User: What surface does this 72-residue minibinder cover on its target, a nuclease from Sphingobacterium?

Target: MRTFLISLLLFCSLCACESIQGFQQYVQVASDFPQQQEELGEFVRVASYIDGDTFWAIRADSTRMKIRLIGIDAPETKTVFNKKKHPYGAVSKAYLTEVLSKSPSVSLKFDVDSLDRYGRTLAYVFLEDGTFLNELMLRKGHAMTMTIPPNVKHQELLLAAQREARENGRGLWKEN

Starting binder: MSKNEKIKFDKDELSEEDFEEYLDIKNKFFYNMVKTGKPSGDEKEMEEIKQEYLKKMDELFERAWKKKQAKQ

The predicted pose of the binder on its target:
Amino acid sequence: MRTFLISLLLFCSLCACESIQGFQQYVQVASDFPQQQEELGEFVRVASYIDGDTFWAIRADSTRMKIRLIGIDAPETKTVFNKKKHPYGAVSKAYLTEVLSKSPSVSLKFDVDSLDRYGRTLAYVFLEDGTFLNELMLRKGHAMTMTIPPNVKHQELLLAAQREARENGRGLWKEN
Amino acid sequence: MSKNEKIKFDKDELSEEDFEEYLDIKNKFFYNMVKTGKPSGDEKEMEEIKQEYLKKMDELFERAWKKKQAKQ
């Protein structure tokens, strides 16, 4: 059923993924209750994947944004072939892609700085099922912690996730 | 590193030479972290590797940005 909402003006001209009903409903609910919006975070639609810590998203107003996962760093997707036979960047990207493919939208929560020096949006990313993506990437060994002040809100949680991956030989921490 | 938060200078704007240096720095970071952190590495040493990585990246992007400004 098509919902006729004033917020539909945000989708009318450019959105190739029109009619994502959950995203439209989330935007309407969030705009009606500012306090609820803060608790839920900013909901955005996943558009495409760049590497294991960065992906493209689209806001409710149809603007595109490059999302960078706070507190983690993944191997680059472009490999330096002269020094490595196995491209860890592709492995991390594939994992991020697989996880995000099951969550067409995500909720963004911010720390002190919401932009990095490259103009990317710095976020803690939560899937529709509540999964904390930044922590998951570390816990499965597909990224390493990279805490950059002042964005330290979840530093201890992210360090613990990495320690678990290291101690259990997951992903990047497997014996090679 | 906090000073660089105001500079909107993307890795995609690096020259080919600077981008290859970027990749080398990043790949060495991941190799050194894995070597030091397995099976249960010294977390102080891992932090030192992170700080050296950040320093090298700052220096690279500062040089690249200055080269771009000098051409304007």
């Amino acid at each position: 059923m098509r919902t006729f909402l004033i917020s539909l003006l945000l989708f009318c001209s450019l959105c190739a993924c029109e009619s994502i009903q959950g995203f439209q409903q989330y935007v309407q609910v969030a705009s009606d209750f500012p306090q609820q919006q803060e608790e839920l975070g900013e909901f955005v639609r996943v558009a495409s994947y760049i590497d294991g810590d960065t992906f493209w998203a689209i806001r409710a107003d149809s603007t595109r944004m490059k999302i960078r996962l706070i507190g983690i760093d993944a191997p680059e997707t472009k490999t330096v072939f002269n020094k490595k036979k196995h491209p860890y960047g592709a492995v991390s990207k594939a994992y991020l892609t697989e996880v995000l493919s099951k969550s067409p939208s995500v909720s963004l929560k911010f720390d002190v700085d919401s932009l990095d020096r490259y103009g990317r949006t710095l976020a803690y990313v939560f899937l529709e099922d509540g999964t904390f993506l930044n922590e998951l990437m570390l816990r499965k060994g597909h990224a390493m912690t990279m805490t950059i002040p002042p964005n330290v809100k979840h530093q201890e949680l992210l360090l613990a996730a990495q320690r678990e991956a290291r101690e259990n030989g997951r992903g990047l921490w497997k014996e090679n | 590193m906090s000073k660089n938060e105001k500079i909107k200078f993307d890795k995609d704007e690096l020259s080919e030479e600077d981008f290859e240096e970027y990749l080398d720095i990043k790949n060495k970071f991941f190799y050194n972290m894995v070597k030091t952190g397995k099976p249960s590495g010294d977390e102080k040493e891992m932090e030192e590797i992170k700080q050296e990585y950040l320093k090298k990246m700052d220096e690279l992007f500062e040089r690249a940005w200055k080269k771009k400004q000098a051409k304007q």

Advisor: It covers mostly loops. The binder's first helix lies across the target's acidic Asp73 and Glu76 and the hydrophobic Met144 and Leu172. Its second helix reaches the target's Met146, Arg163 and Arg166, while its N-terminal loop runs beside the target's Arg117. All structures and binding outcomes here are computed, not measured.

User: Take the best design so far as the parent sequence for each mutant. Up, down, or flat: binding after methionine 1 to leucine?

Advisor: Flat, by prediction. Neither side chain makes steady contact with the target from this end of the binder, so the parent sequence stays.

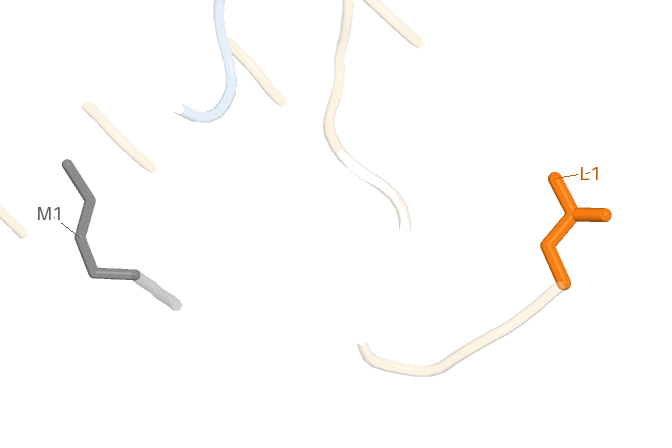
Methionine 1 to leucine, old binder overlaid on the new pose, with the old side chain gray, the new one orange and no target residue (blue in these views) close enough to draw. In every panel, a dashed line is a polar contact in that particular model; the text goes by what most predictions agree on, which may be fewer bonds.

User: Is complex formation favored or disfavored by lysine 8 to glycine?

Advisor: Neither, in the prediction. The binder's Lys8 forms a backbone-to-backbone hydrogen bond with the target's Arg117, whereas glycine only grazes the target's Tyr118 and Gly119. A new hydrogen bond from the binder's Asn27 to the target's Lys84 backbone may compensate. The edit is not kept.

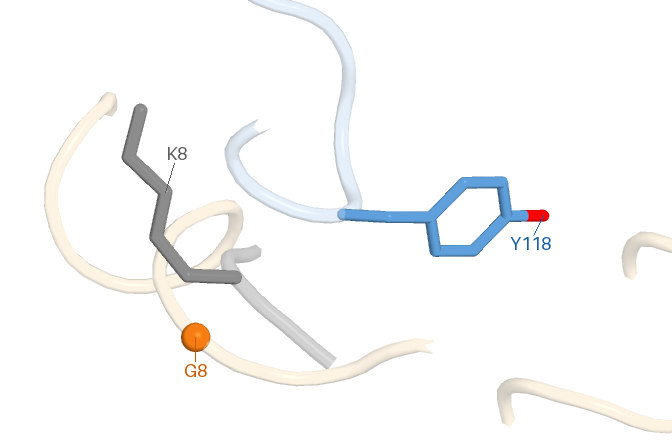
Lysine 8 to glycine near the target's Tyr118, old binder overlaid on the new pose.

User: How's binding affected by glutamate 5 to arginine?

Advisor: It isn't, really, as modelled. The charge reverses, but neither residue has a steady partner on the target. Glutamate stays.

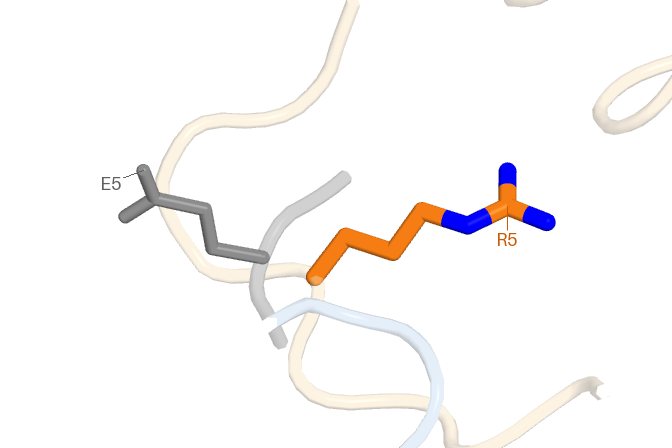
Glutamate 5 to arginine, old binder overlaid on the new pose, with no target residue in range.

User: What's the binding verdict on lysine 50 to glutamine?

Advisor: Favorable: stronger predicted binding. In the second helix, the binder's Lys50 hydrogen-bonds to the target's Thr145, through both backbone and side chain, and rests against its Met146. Glutamine keeps only the backbone bond. The binder's Tyr53 settles against the target's Asp73, but other contacts disappear, so the gain has no clear structural explanation. Possibly a neutral hydrogen-bond donor is easier to bury here than a charged one. This mutant becomes the parent sequence.

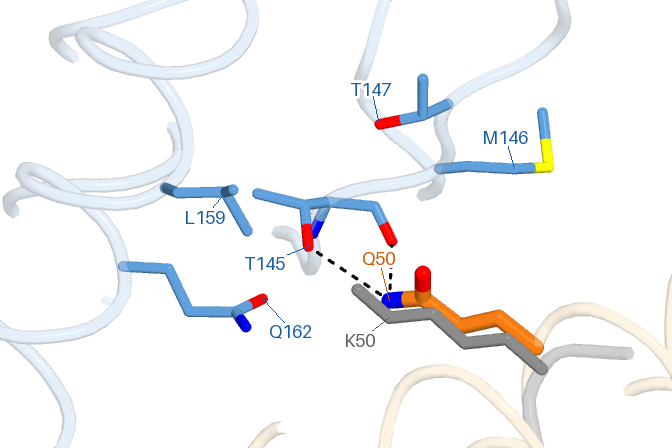
Lysine 50 to glutamine beside the target's Thr145, Met146 and Thr147.

User: Imagine a binder differing from the parent sequence only by glutamate 62 to isoleucine. How would its affinity compare?

Advisor: Predicted affinity is comparable. Both side chains merely brush the target's Arg117 from the second helix, which may be why losing the charge matters little. The edit is dropped.

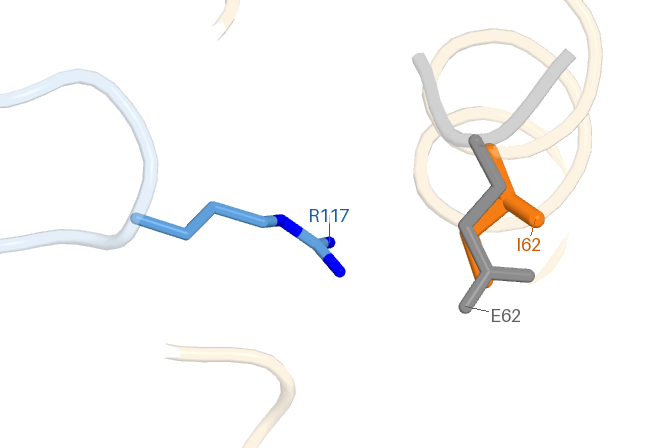
Glutamate 62 to isoleucine near the target's Arg117.

User: With Gln50 in the binder, is lysine 8 to glycine an upgrade?

Advisor: Yes, a predicted upgrade. In this parent sequence, Lys8 only skims the target's loop from Arg117 to Gly119, while glycine makes a backbone-to-backbone hydrogen bond with its Tyr118. The binder's Lys3 also gains a salt bridge to the target's Asp113. Glycine's flexibility may help the loops pair, though its earlier neutral result suggests that the benefit depends on the surrounding sequence. Gly8 is carried forward.

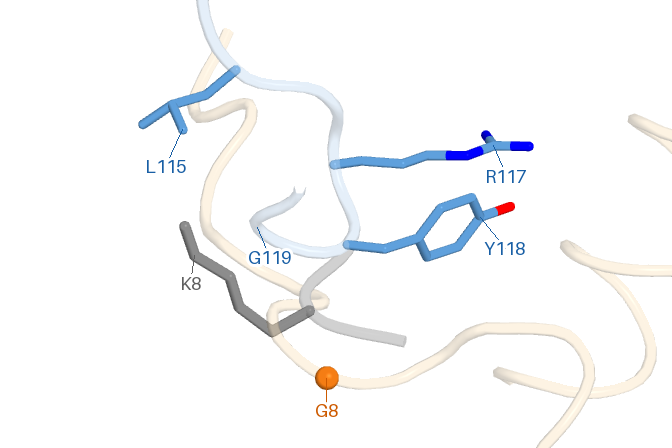
Lysine 8 to glycine beside the target's Leu115, Arg117, Tyr118 and Gly119.

User: Up, down, or flat: binding after phenylalanine 19 to leucine?

Advisor: The prediction is flat. In the first helix, the binder's Phe19 leans on the target's Lys78. Leucine touches the target's Val80 instead, and the binder's Leu23 takes over against Lys78. This looks like an even exchange of nonpolar contacts, and the edit is not kept.

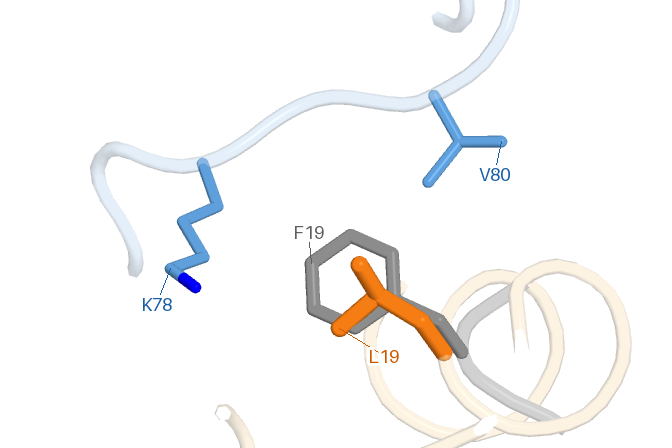
Phenylalanine 19 to leucine beside the target's Lys78 and Val80.

User: Is complex formation favored or disfavored by leucine 54 to phenylalanine?

Advisor: Neither; predicted formation is about the same. From the second helix, the binder's Leu54 touches the target's Met146 and Ile148, while the ring keeps only Ile148. The binder's N-terminal loop also trades some contacts for others. This hydrophobic patch seems to accept either side chain, and leucine stays.

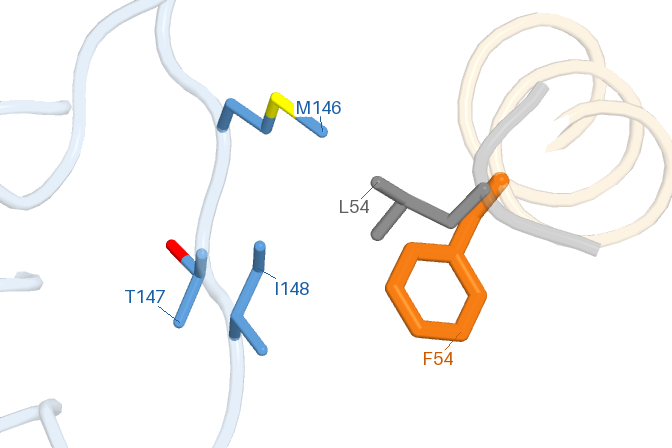
Leucine 54 to phenylalanine beside the target's Met146, Thr147 and Ile148.

User: How's binding affected by phenylalanine 19 to methionine?

Advisor: Positively, in the prediction. Yet methionine gives up the ring's contact with the target's Lys78 and finds no steady replacement. Elsewhere, the binder's Ile7 nestles against the target's Asp116, Leu122 and Ile148, losing a backbone hydrogen bond to its Arg117. That hydrophobic burial may supply the gain, though the contacts don't show why methionine brings it about when leucine doesn't. Met19 joins Gly8 and Gln50 in the parent sequence.

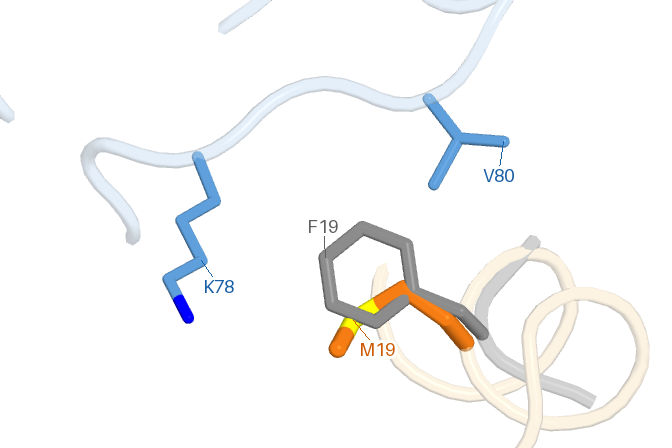
Phenylalanine 19 to methionine near the target's Lys78 and Val80.

User: What's the binding verdict on proline 39 to glutamine?

Advisor: Indifferent: no real predicted change. In the loop between the binder's helices, Pro39 hardly reaches the target's Arg166 and Glu167, and glutamine makes no lasting contact. There seems little to lose here, and proline stays.

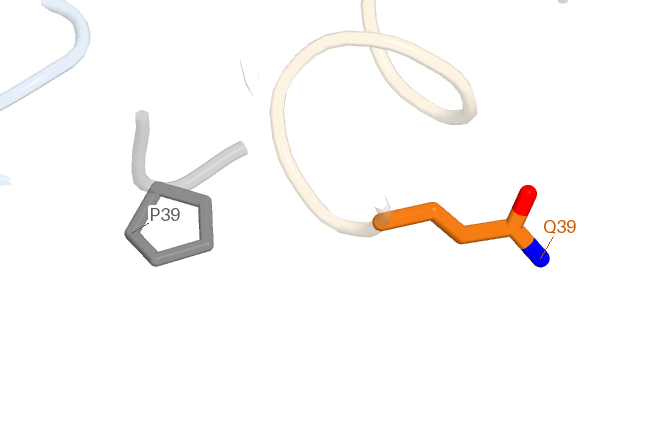
Proline 39 to glutamine, old binder overlaid on the new pose, with no target residue in range.

User: Suppose the only edit is isoleucine 7 to phenylalanine. How would affinity compare?

Advisor: Predicted affinity is lower than the parent sequence's. The binder's Ile7 fits among the target's Asp113, Asp116, Leu122, Ile148 and Asn151, whereas phenylalanine lies against its Arg117. The binder's Phe9 also loses the target's Met146 and Ile148, and its Asp10 loses the target's Tyr118. Vacating the pocket probably unsettles this whole stretch. Isoleucine stays.

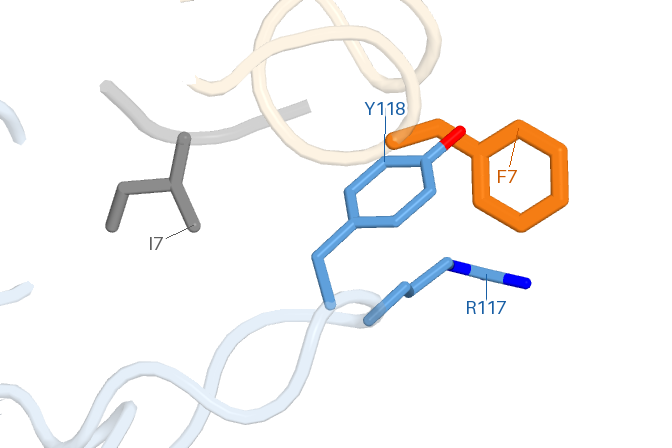
Isoleucine 7 to phenylalanine near the target's Arg117 and Tyr118, old binder overlaid on the new pose.

User: Is glutamate 20 to isoleucine an upgrade?

Advisor: No, a predicted downgrade. In the first helix, isoleucine keeps glutamate's contact with the target's Val80 and adds its Lys83, which also forms a salt bridge with the binder's Asp24. However, the binder's Ile7 loses the target's Asp116, Leu122 and Ile148, which may outweigh those local gains. The edit is dropped.

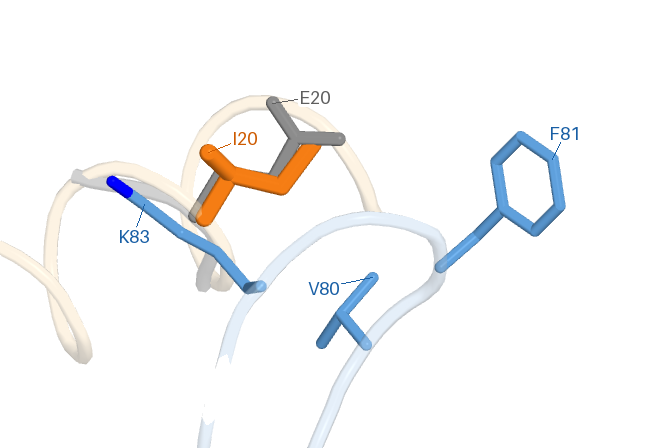
Glutamate 20 to isoleucine beside the target's Val80, Phe81 and Lys83.

User: Up, down, or flat: binding after lysine 26 to arginine?

Advisor: Down, and by a large predicted margin. From the first helix, both residues form salt bridges with the target's Asp73 and Glu76 and a hydrogen bond to its Ala74 backbone. The binder's Ile7 again loses its pocket, but the contacts don't explain so steep a fall. Perhaps lysine's compact tip fits this acidic site better than arginine's broad, flat group. Lysine stays.

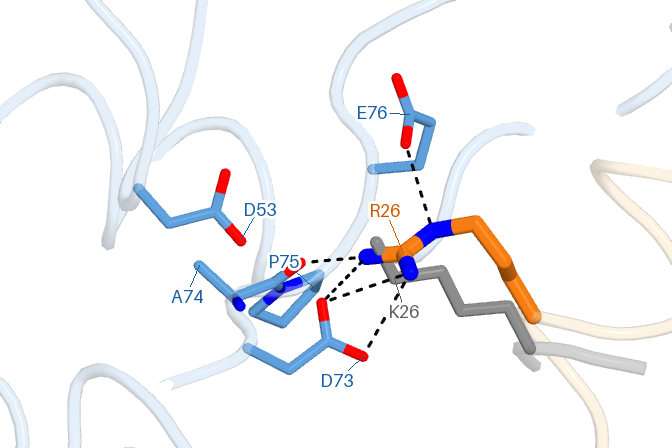
Lysine 26 to arginine among the target's Asp53, Asp73, Ala74 and Glu76.

User: Is complex formation favored or disfavored by tyrosine 22 to isoleucine?

Advisor: Disfavored, by prediction. One helical turn from Lys26, the binder's Tyr22 lies against the target's Glu76 and hydrogen-bonds to it. Isoleucine is shorter, lacks a hydroxyl and makes no steady contact. That loss plausibly contributes, alongside the same loss of packing at the binder's Ile7. Tyrosine stays.

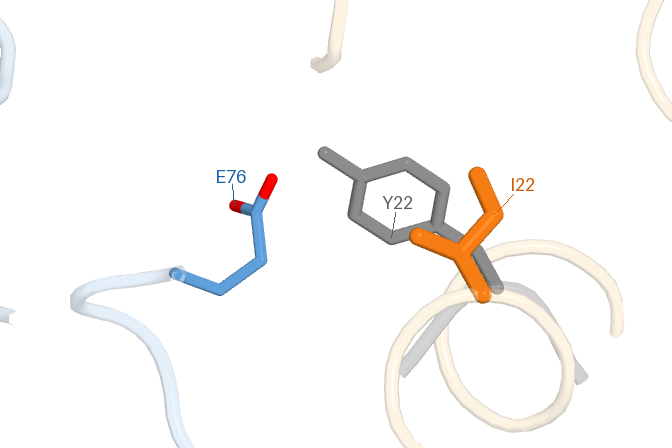
Tyrosine 22 to isoleucine near the target's Glu76.

User: How's binding affected by lysine 38 to arginine?

Advisor: Negatively, as modelled. From the loop between the helices, the binder's Lys38 rests on the target's Trp173 and hydrogen-bonds to its Lys174 backbone. Arginine keeps both interactions, adds a bond to the Trp173 backbone and spreads over Lys174 and Glu175. These richer contacts don't account for a decline, but the binder's Ile7 again slips from its pocket. The edit is not kept.

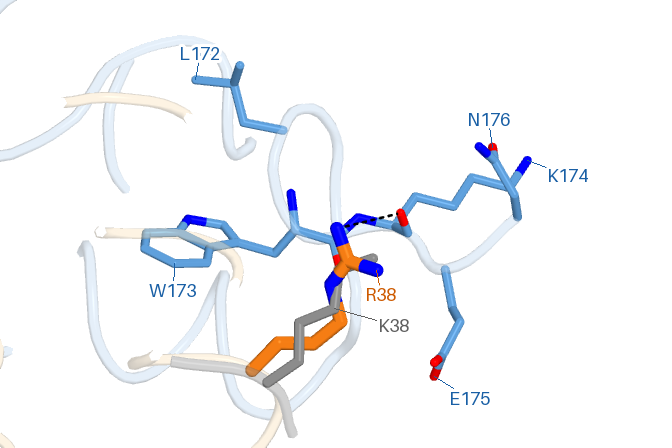
Lysine 38 to arginine beside the target's Trp173, Lys174 and Glu175.

User: What's the binding verdict on asparagine 4 to tryptophan?

Advisor: Unfavorable: weaker predicted binding. The binder's Asn4 just grazes the target's Arg117, and tryptophan finds no steady partner. The binder's Lys6 gains a salt bridge to the target's Asp113, while its Ile7 loses the same pocket contacts. Since such different edits share that loss, the loop's placement may be fragile, and no single side chain clearly explains it. Asparagine stays.

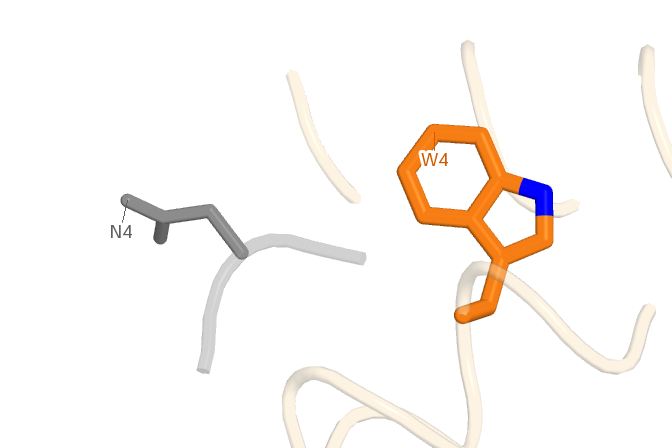
Asparagine 4 to tryptophan, old binder overlaid on the new pose, with no target residue in range.

User: Imagine the parent sequence with only isoleucine 7 to tyrosine. How would affinity compare?

Advisor: Predicted affinity is roughly unchanged. Tyrosine gives up the target's Asp113, Asp116 and Asn151 but keeps its Leu122 and Ile148, and the binder's first residues gain contacts with the target's Ser114 and Leu115. So a ring can fit, and phenylalanine's decline probably reflects leaving the pocket more than bulk. Isoleucine stays.

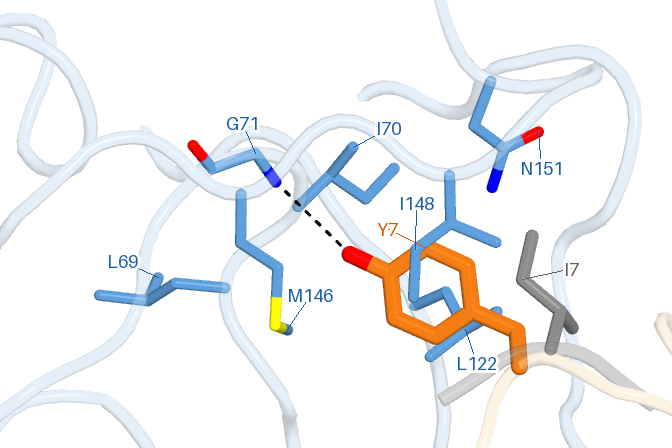
Isoleucine 7 to tyrosine among the target's Leu122, Met146, Ile148 and Asn151.

User: Which design is best overall, and what does this target want from a binder?

Advisor: The best combines lysine 50 to glutamine, lysine 8 to glycine and phenylalanine 19 to methionine. Its predicted binding is far better than the starting binder's, and its interface is modelled with confidence.

Final binder: MSKNEKIGFDKDELSEEDMEEYLDIKNKFFYNMVKTGKPSGDEKEMEEIQQEYLKKMDELFERAWKKKQAKQ

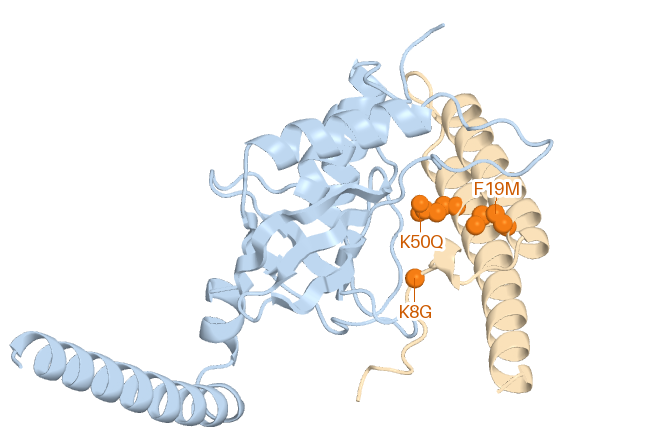
The whole final complex, target pale blue and binder pale orange, with side chains that differ from the start as orange spheres.

The predictions favor lysine at binder position 26, facing the target's Asp73 and Glu76, supported by a hydrogen-bonding tyrosine at 22. At binder position 7, they favor a side chain that stays against the target's Leu122 and Ile148, as isoleucine and tyrosine do. They also prefer neutral glutamine at 50, beside the target's Thr145, and, in this background, glycine at 8 and methionine at 19.

Other modelled contacts go untested by edits. The binder's Phe9, Phe30, Met33 and Met46 cover nonpolar surface including the target's Met144, Met146 and Trp173. The binder's Asp10 and Glu43 pair with the target's basic Lys66, Arg120, Arg163 and Arg166, and its Lys11 with the target's Asp51 and Glu76.

The predictions argue most strongly against arginine at binder position 26, and also against arginine at 38, isoleucine at 20 or 22, phenylalanine at 7 and tryptophan at 4. All of these displace the packing at binder position 7, so the predictions favor preserving that pocket over adding contacts at the rim.